The target was a DUF7683 domain-containing protein from Nocardiaceae: MNYLEAYDKKTGILVVEYPLHNVELTALKKMLGIDEGIEIYGCDVSPTQAATLGEYINKPFQVDETCDYQIGFHRE

The starting binder was this nanobody: QLQLVESGGGLVQAGGSLRLSCTASGSSRGMGWFRQGPGKEREFVAYIIFKKDRTYYADSVKGRFTISRDNAKNTLYLQMNSLKSEDTAVYYCAAQSLRTPVDLVWGKGTRVTVSS

Backbone model:
Amino acid sequence: MNYLEAYDKKTGILVVEYPLHNVELTALKKMLGIDEGIEIYGCDVSPTQAATLGEYINKPFQVDETCDYQIGFHRE
Amino acid sequence: QLQLVESGGGLVQAGGSLRLSCTASGSSRGMGWFRQGPGKEREFVAYIIFKKDRTYYADSVKGRFTISRDNAKNTLYLQMNSLKSEDTAVYYCAAQSLRTPVDLVWGKGTRVTVSS
């Protein structure tokens, strides 16, 4: 499962993660402008890119200005 | 289960130094230190993100404390210099697990007392 991860800007600690539904890794890379040969996990996601990913989150989502965003992956 | 064991706490005079250690039983995304002083809430001290080798410090300790690690030993260090009485606290090692990274894993803590 791919996640949008929110990290506190001051501590670097993960504060929340959002499962990304109905979107594949290849599509994520294309949406984020990331070359296919480049590792996506741990890459920074801009506030504008995070807002775009909101449609793949199964609940209301607003970009939090106190956070930095990244793409994560882990098994459920 | 990821386990964290702290050591190195003790009594030290103001202006002195101490080095805390935390050994982890396994891998994590990052590790750091929190502290809880008498009658206070637990507060952030320092953190390191392993993948980016990026470090973070609370303003109150910046320039005096240094966080580092030994990857071969799965051990985190906190070098504390120029200690002040307000640094008196129980210091807790914390880590973000690989499986449930939102929930920090905590050590049992090590006491640091800074006397005037």
């Amino acid at each position: 499962m791919n996640y949008l991860e929110a990290y506190d800007k001051k501590t670097g600690i993960l504060v929340v993660e959002y499962p990304l539904h109905n979107v594949e890794l290849t599509a994520l890379k294309k949406m984020l402008g990331i070359d296919e040969g480049i590792e996506i996990y741990g890459c920074d996601v801009s506030p504008t890119q995070a807002a775009t990913l909101g449609e793949y989150i199964n609940k209301p989502f607003q970009v939090d200005e106190t956070c930095d965003y990244q793409i994560g992956f882990h098994r459920e | 289960q990821l386990q964290l064991v702290e050591s190195g706490g003790g009594l030290v005079q103001a202006g002195g130094s101490l080095r805390l250690s935390c050994t982890a039983s396994g891998s994590s995304r990052g590790m750091g230190w929190f502290r809880q002083g008498p009658g206070k809430e637990r507060e952030f001290v320092a953190y390191i993100i392993f993948k980016k080798d990026r470090t973070y410090y609370a303003d109150s300790v910046k320039g005096r404390f240094t966080i580092s690690r030994d990857n071969a030993k799965n051990t985190l260090y906190l070098q504390m210099n120029s200690l002040k009485s307000e640094d008196t606290a129980v210091y807790y090692c914390a880590a973000q697990s690989l499986r449930t990274p939102v929930d920090l894993v905590w050590g049992k803590g090590t006491r640091v007392t800074v006397s005037s």

The site had three parts: a target loop running from Lys9 to Leu14, a mostly polar strand surface that included Glu5, Tyr7 and Glu17, and a second loop from Gly42 to Asp44. Numbering is sequential along each chain and follows no antibody scheme. Every structure and binding effect here was computed, with none measured.

In the starting model, the binder's Phe34, Phe44, Tyr47 and Gln96 gathered around target Ile13, while its Gln96, Pro101 and Val102 covered target Leu14. Binder Arg29 and Lys52 formed salt bridges with target Glu5 and Asp44, respectively. Each mutant was built on the best design so far, the incumbent, and compared with it.

R29K, in CDR1, scored level with the incumbent. Arginine had paired with target Glu5 and hydrogen-bonded to Tyr7, whereas lysine kept only the salt bridge. A positive charge seemed to be enough here, but with no gain, Arg29 stayed.

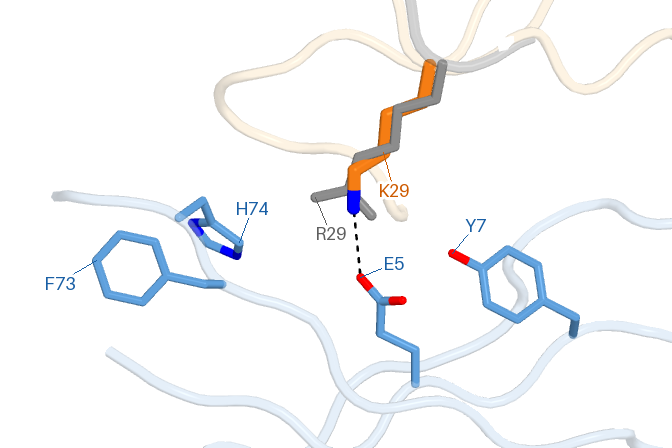
R29K beside target Glu5 and Tyr7, with the old side chain in gray, the new one in orange and target residues in blue. In every panel, a dashed line is a polar contact in that particular model; some don't hold up in repeat predictions, and the text doesn't count them.

Y56A, at the far end of CDR2, scored below the incumbent. The tyrosine had rested against target Thr11 and Gly12, and the mutant could not be placed reliably on the target. Glycine leaves the backbone exposed for a flat ring to cover, and alanine was probably too short to do that job.

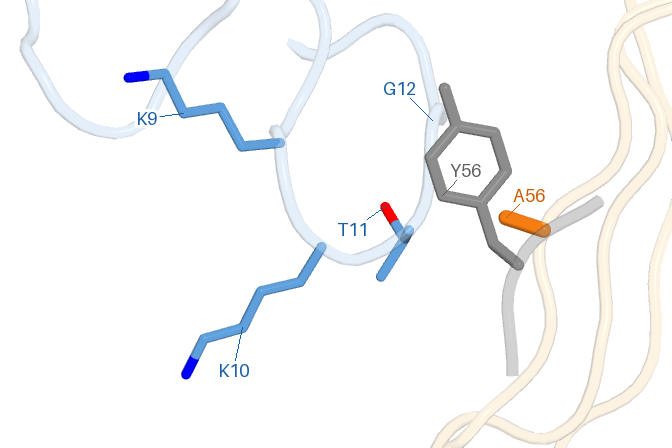
Y56A next to target Lys10, Thr11 and Gly12.

Combining Y47F, at the start of CDR2, with L104H, in CDR3, put the score below the incumbent's. Tyr47 had leaned on target Ile13, while Leu104 had no consistent target contact. The mutant's binding mode was uncertain, so the contacts could not say whether the missing hydroxyl or the new histidine was responsible.

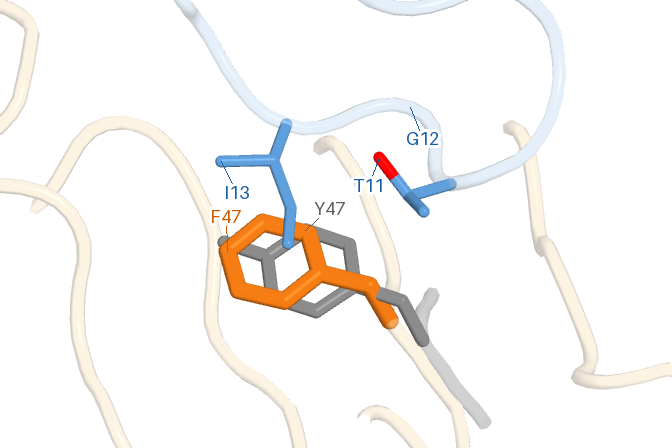
Y47F alongside target Thr11, Gly12 and Ile13.

The CDR3 double mutant Q96L and P101Y also scored below the incumbent. Gln96 had touched target Ile13 and Leu14, and Pro101 had touched Leu14, but no dependable complex emerged for their replacements. Leucine gives up glutamine's hydrogen-bonding amide, and tyrosine trades proline's rigidity for bulk. Either could have unsettled the loop.

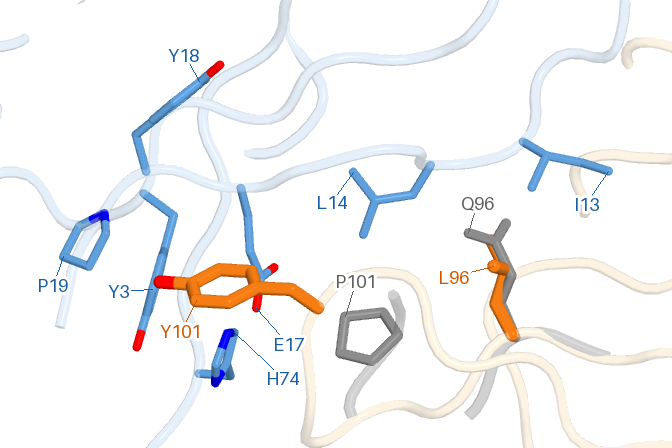
Q96L and P101Y laid onto the earlier design's pose, near target Ile13, Leu14 and Glu17.

R29K together with Y56I came in below the incumbent. Arg29 had engaged target Glu5 and Tyr7, and Tyr56 had covered Thr11 and Gly12; the new contacts were unresolved. Since R29K alone had been neutral, Y56I was the likelier cause, suggesting that a branched aliphatic side chain was a poor stand-in for the ring.

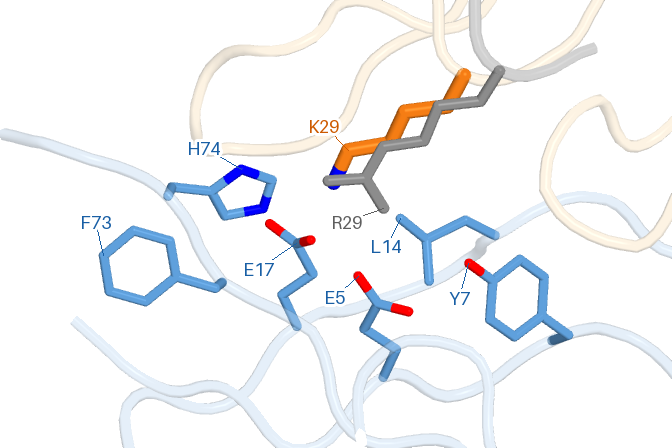
R29K among target Glu5, Tyr7, Leu14 and Glu17.

With Y56N, the score fell below the incumbent's. Asparagine is polar and much smaller than tyrosine, so it probably could not cover target Thr11 and Gly12 in the same way. The model was too uncertain to show where it sat.

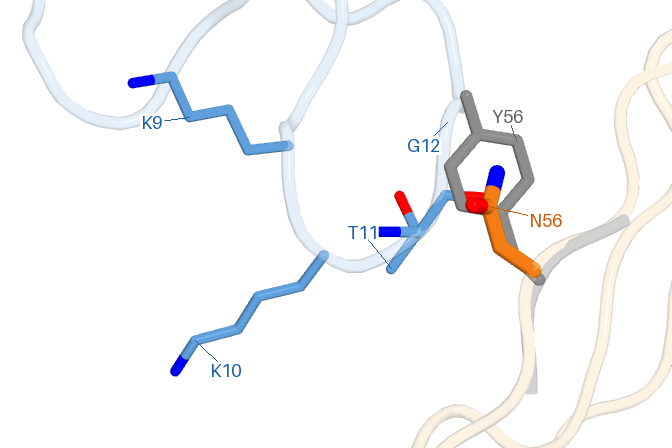
Y56N by the target loop from Lys9 to Gly12.

V102H, in CDR3, scored below the incumbent. Valine had nestled against target Leu14, Val16 and Glu17. Histidine could in principle hydrogen-bond to that glutamate, but no trustworthy placement was found, and its larger, polar ring may have fitted the spot poorly.

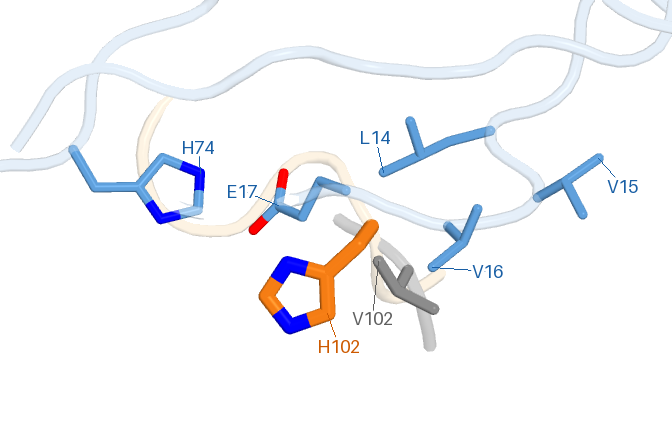
V102H near target Leu14, Val16 and Glu17.

V102F likewise finished below the incumbent. Phenylalanine kept the position hydrophobic, yet valine's contacts with target Leu14, Val16 and Glu17 gave way to an ill-defined complex. Taken with the histidine result, this pointed to size or shape more than polarity.

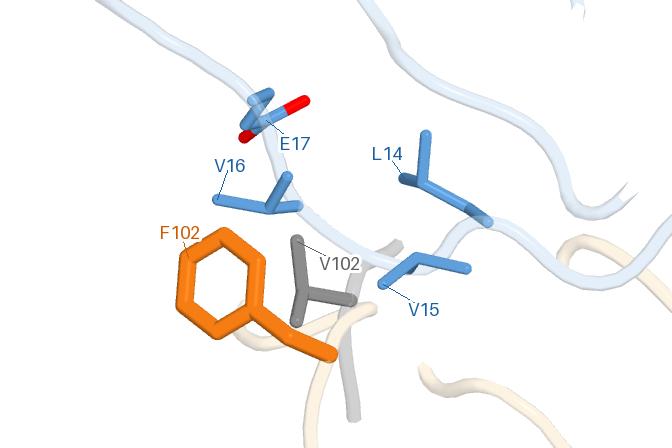
V102F with target Leu14, Val15, Val16 and Glu17.

V102P scored above the incumbent and was carried forward. Of valine's target partners, proline retained only Leu14. Elsewhere, binder Tyr47 reached target Gly12 and binder Lys51 paired with Glu5, while binder Lys52 lost its hydrogen bond to the Gly42 backbone and Pro101 left Leu14. Proline is compact and restricts the backbone, so it may have held CDR3 in a favorable shape without the bulk of an aromatic ring.

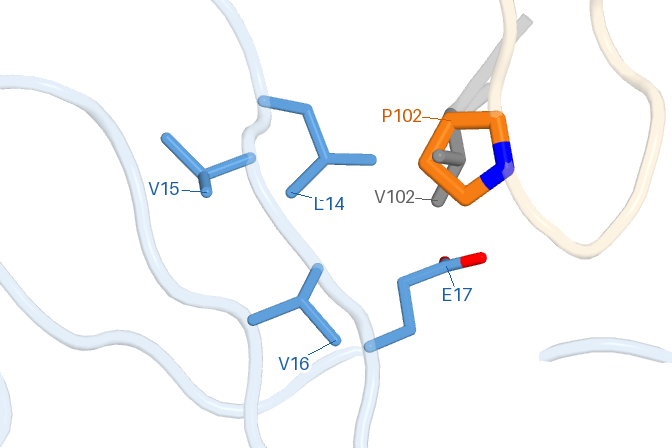
V102P beside target Leu14, Val16 and Glu17.

K51M, in CDR2, scored about the same as the new incumbent and was not kept. Lysine's salt bridge with target Glu5 disappeared, and methionine only grazed Gly42. Binder Ile49 also lost a contact with target Tyr7. However, binder Arg29, which had shifted away from Glu5 in the incumbent, returned to it and may have made up for the missing charge.

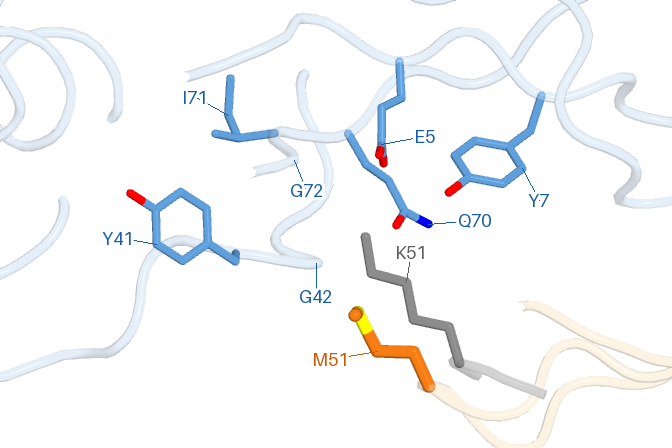
K51M among target Glu5, Tyr7, Gly42 and Gln70.

Pairing R29I with Y56R sent the score far below the incumbent's. Arg29 had been lying against target Leu14 and pairing with Glu17, while Tyr56 still covered Thr11 and Gly12. The mutant had no reliable binding mode. It removed a positive charge from beside the target's glutamates and put one near its Lys9 and Lys10, at the cost of the tyrosine ring. Both substitutions were plausibly harmful, though their shares could not be separated.

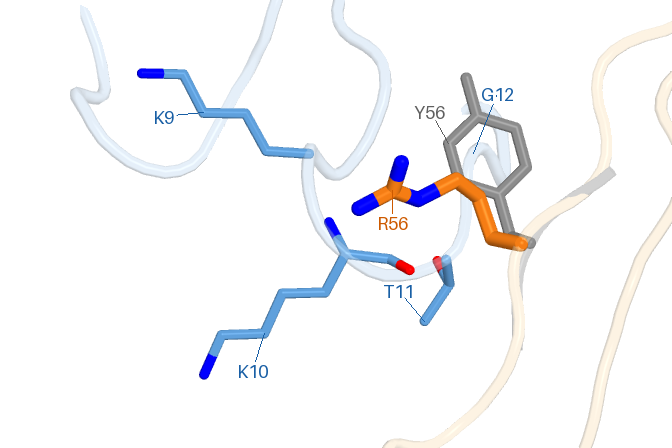
Y56R laid onto the earlier design's pose, next to target Lys9 through Gly12.

Y47G scored below the incumbent. The tyrosine had packed against target Gly12 and Ile13, and the mutant's position on the target was unclear. Removing the whole side chain probably left a gap beside Ile13, and glycine may also have loosened the binder's own strand.

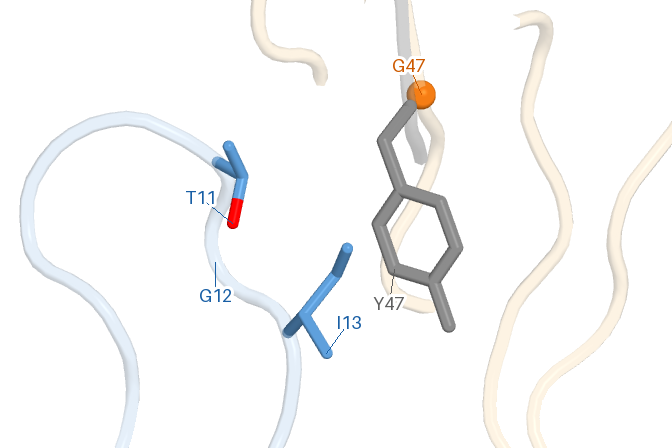
Y47G near target Thr11, Gly12 and Ile13.

I49L, in CDR2, lifted the score above the incumbent's and was retained alongside V102P. Isoleucine and leucine both lay against target Tyr7, so the contacts did not explain the gain. Leucine branches one carbon farther from the backbone, which may have let it meet the ring more comfortably.

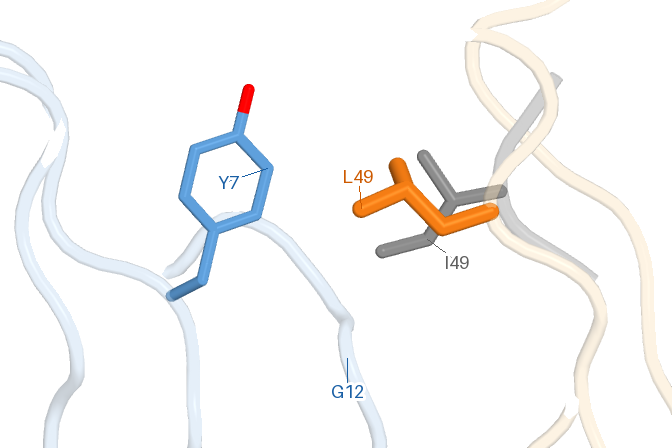
I49L with target Tyr7 and Gly12.

K51S roughly tied with the incumbent, so Lys51 remained. The lysine had paired with target Glu5 and hydrogen-bonded to Tyr7, whereas serine only brushed Gln70. Binder Arg29 again took over Glu5, and target Glu17 gained a hydrogen bond from binder Thr100 and packing from Pro102. Those additions may have offset the loss.

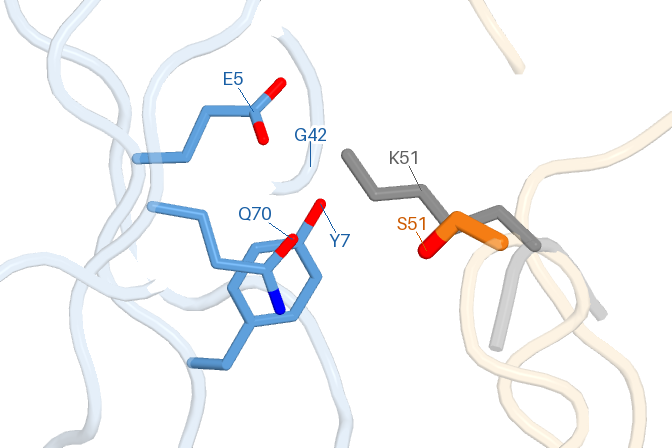
K51S near target Glu5, Tyr7, Gly42 and Gln70.

Y47M left the score about where it was and was not adopted. Tyrosine's packing on target Gly12 and Ile13 became a glancing contact with Thr11 and Ile13. Binder Phe34 came off Ile13, and binder Lys51 and Lys52 lost their salt bridges. In exchange, binder Arg29 and Arg54 paired with target Glu5 and Asp44, and Tyr56 reached target Lys9. Unlike glycine, methionine perhaps kept enough bulk to support a rearranged interface.

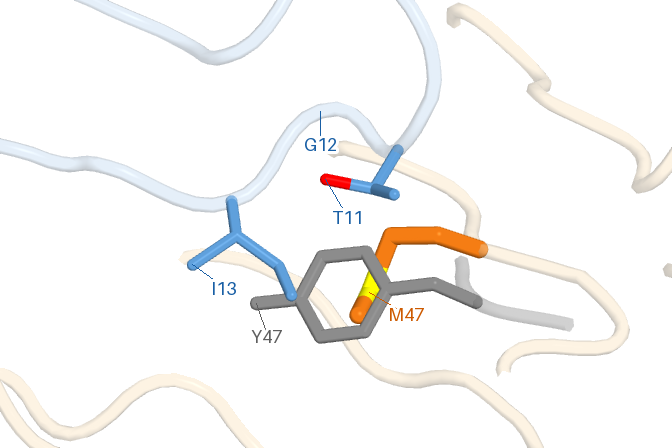
Y47M beside target Thr11, Gly12 and Ile13.

K51N in CDR2, combined with T100H in CDR3, scored far above the incumbent, and both were kept. Asn51 exchanged lysine's contacts with target Glu5 and Tyr7 for a hydrogen bond to Gln70. Thr100 had hardly reached target Glu17 and His74, but His100 packed against both and against Tyr3, with hydrogen bonds to Glu17 and His74. Binder Arg29 also paired with Glu5, and Pro102 met Glu17. An imidazole offers both a flat face and hydrogen-bonding nitrogens, a good match for this aromatic and acidic patch. That made T100H the more tempting explanation, but neither substitution was tested alone.

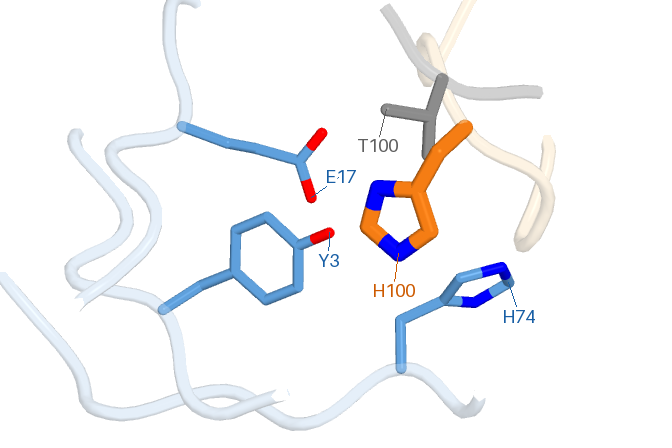
T100H with target Tyr3, Glu17 and His74.

That mutant was the best overall. It carried I49L, K51N, T100H and V102P, scored far above the starting nanobody, and had a confidently predicted interface.

Its sequence was: QLQLVESGGGLVQAGGSLRLSCTASGSSRGMGWFRQGPGKEREFVAYILFNKDRTYYADSVKGRFTISRDNAKNTLYLQMNSLKSEDTAVYYCAAQSLRHPPDLVWGKGTRVTVSS

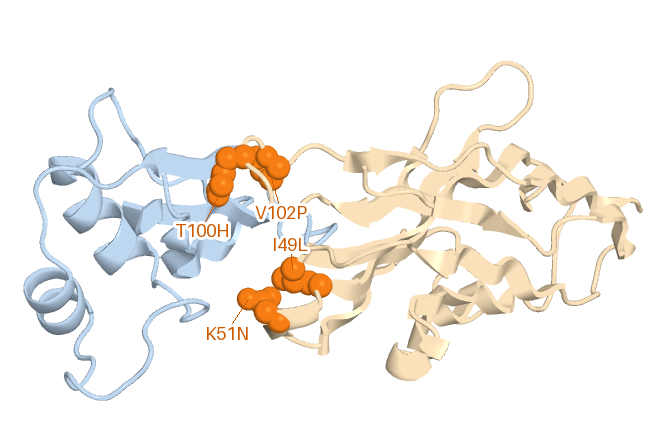
The whole final complex, with the target in pale blue, the binder in pale orange and side chains that differ from the start as orange spheres.

For this target, the predictions favored a binder that wrapped the loop from Lys10 to Ile13 in aromatic side chains, supplied here by Phe34, Phe44, Tyr47 and Tyr56. Along the target's strands, they favored leucine at binder position 49 against Tyr7, and histidine at 100 against Tyr3, Glu17 and His74 in combination with asparagine at 51 facing Gln70. A compact proline at 102 joined Gln96 on target Leu14. Positive side chains at 29 and 52 met target Glu5 and Asp44, while a charge at 51 appeared dispensable with Arg29 available.

The predictions argued against replacing Tyr56, since every mutant lacking it scored below its incumbent, and against glycine at 47 or an aromatic ring at 102. R29I, Y47F, Q96L, P101Y and L104H deserved caution too, although each was seen only as half of a pair.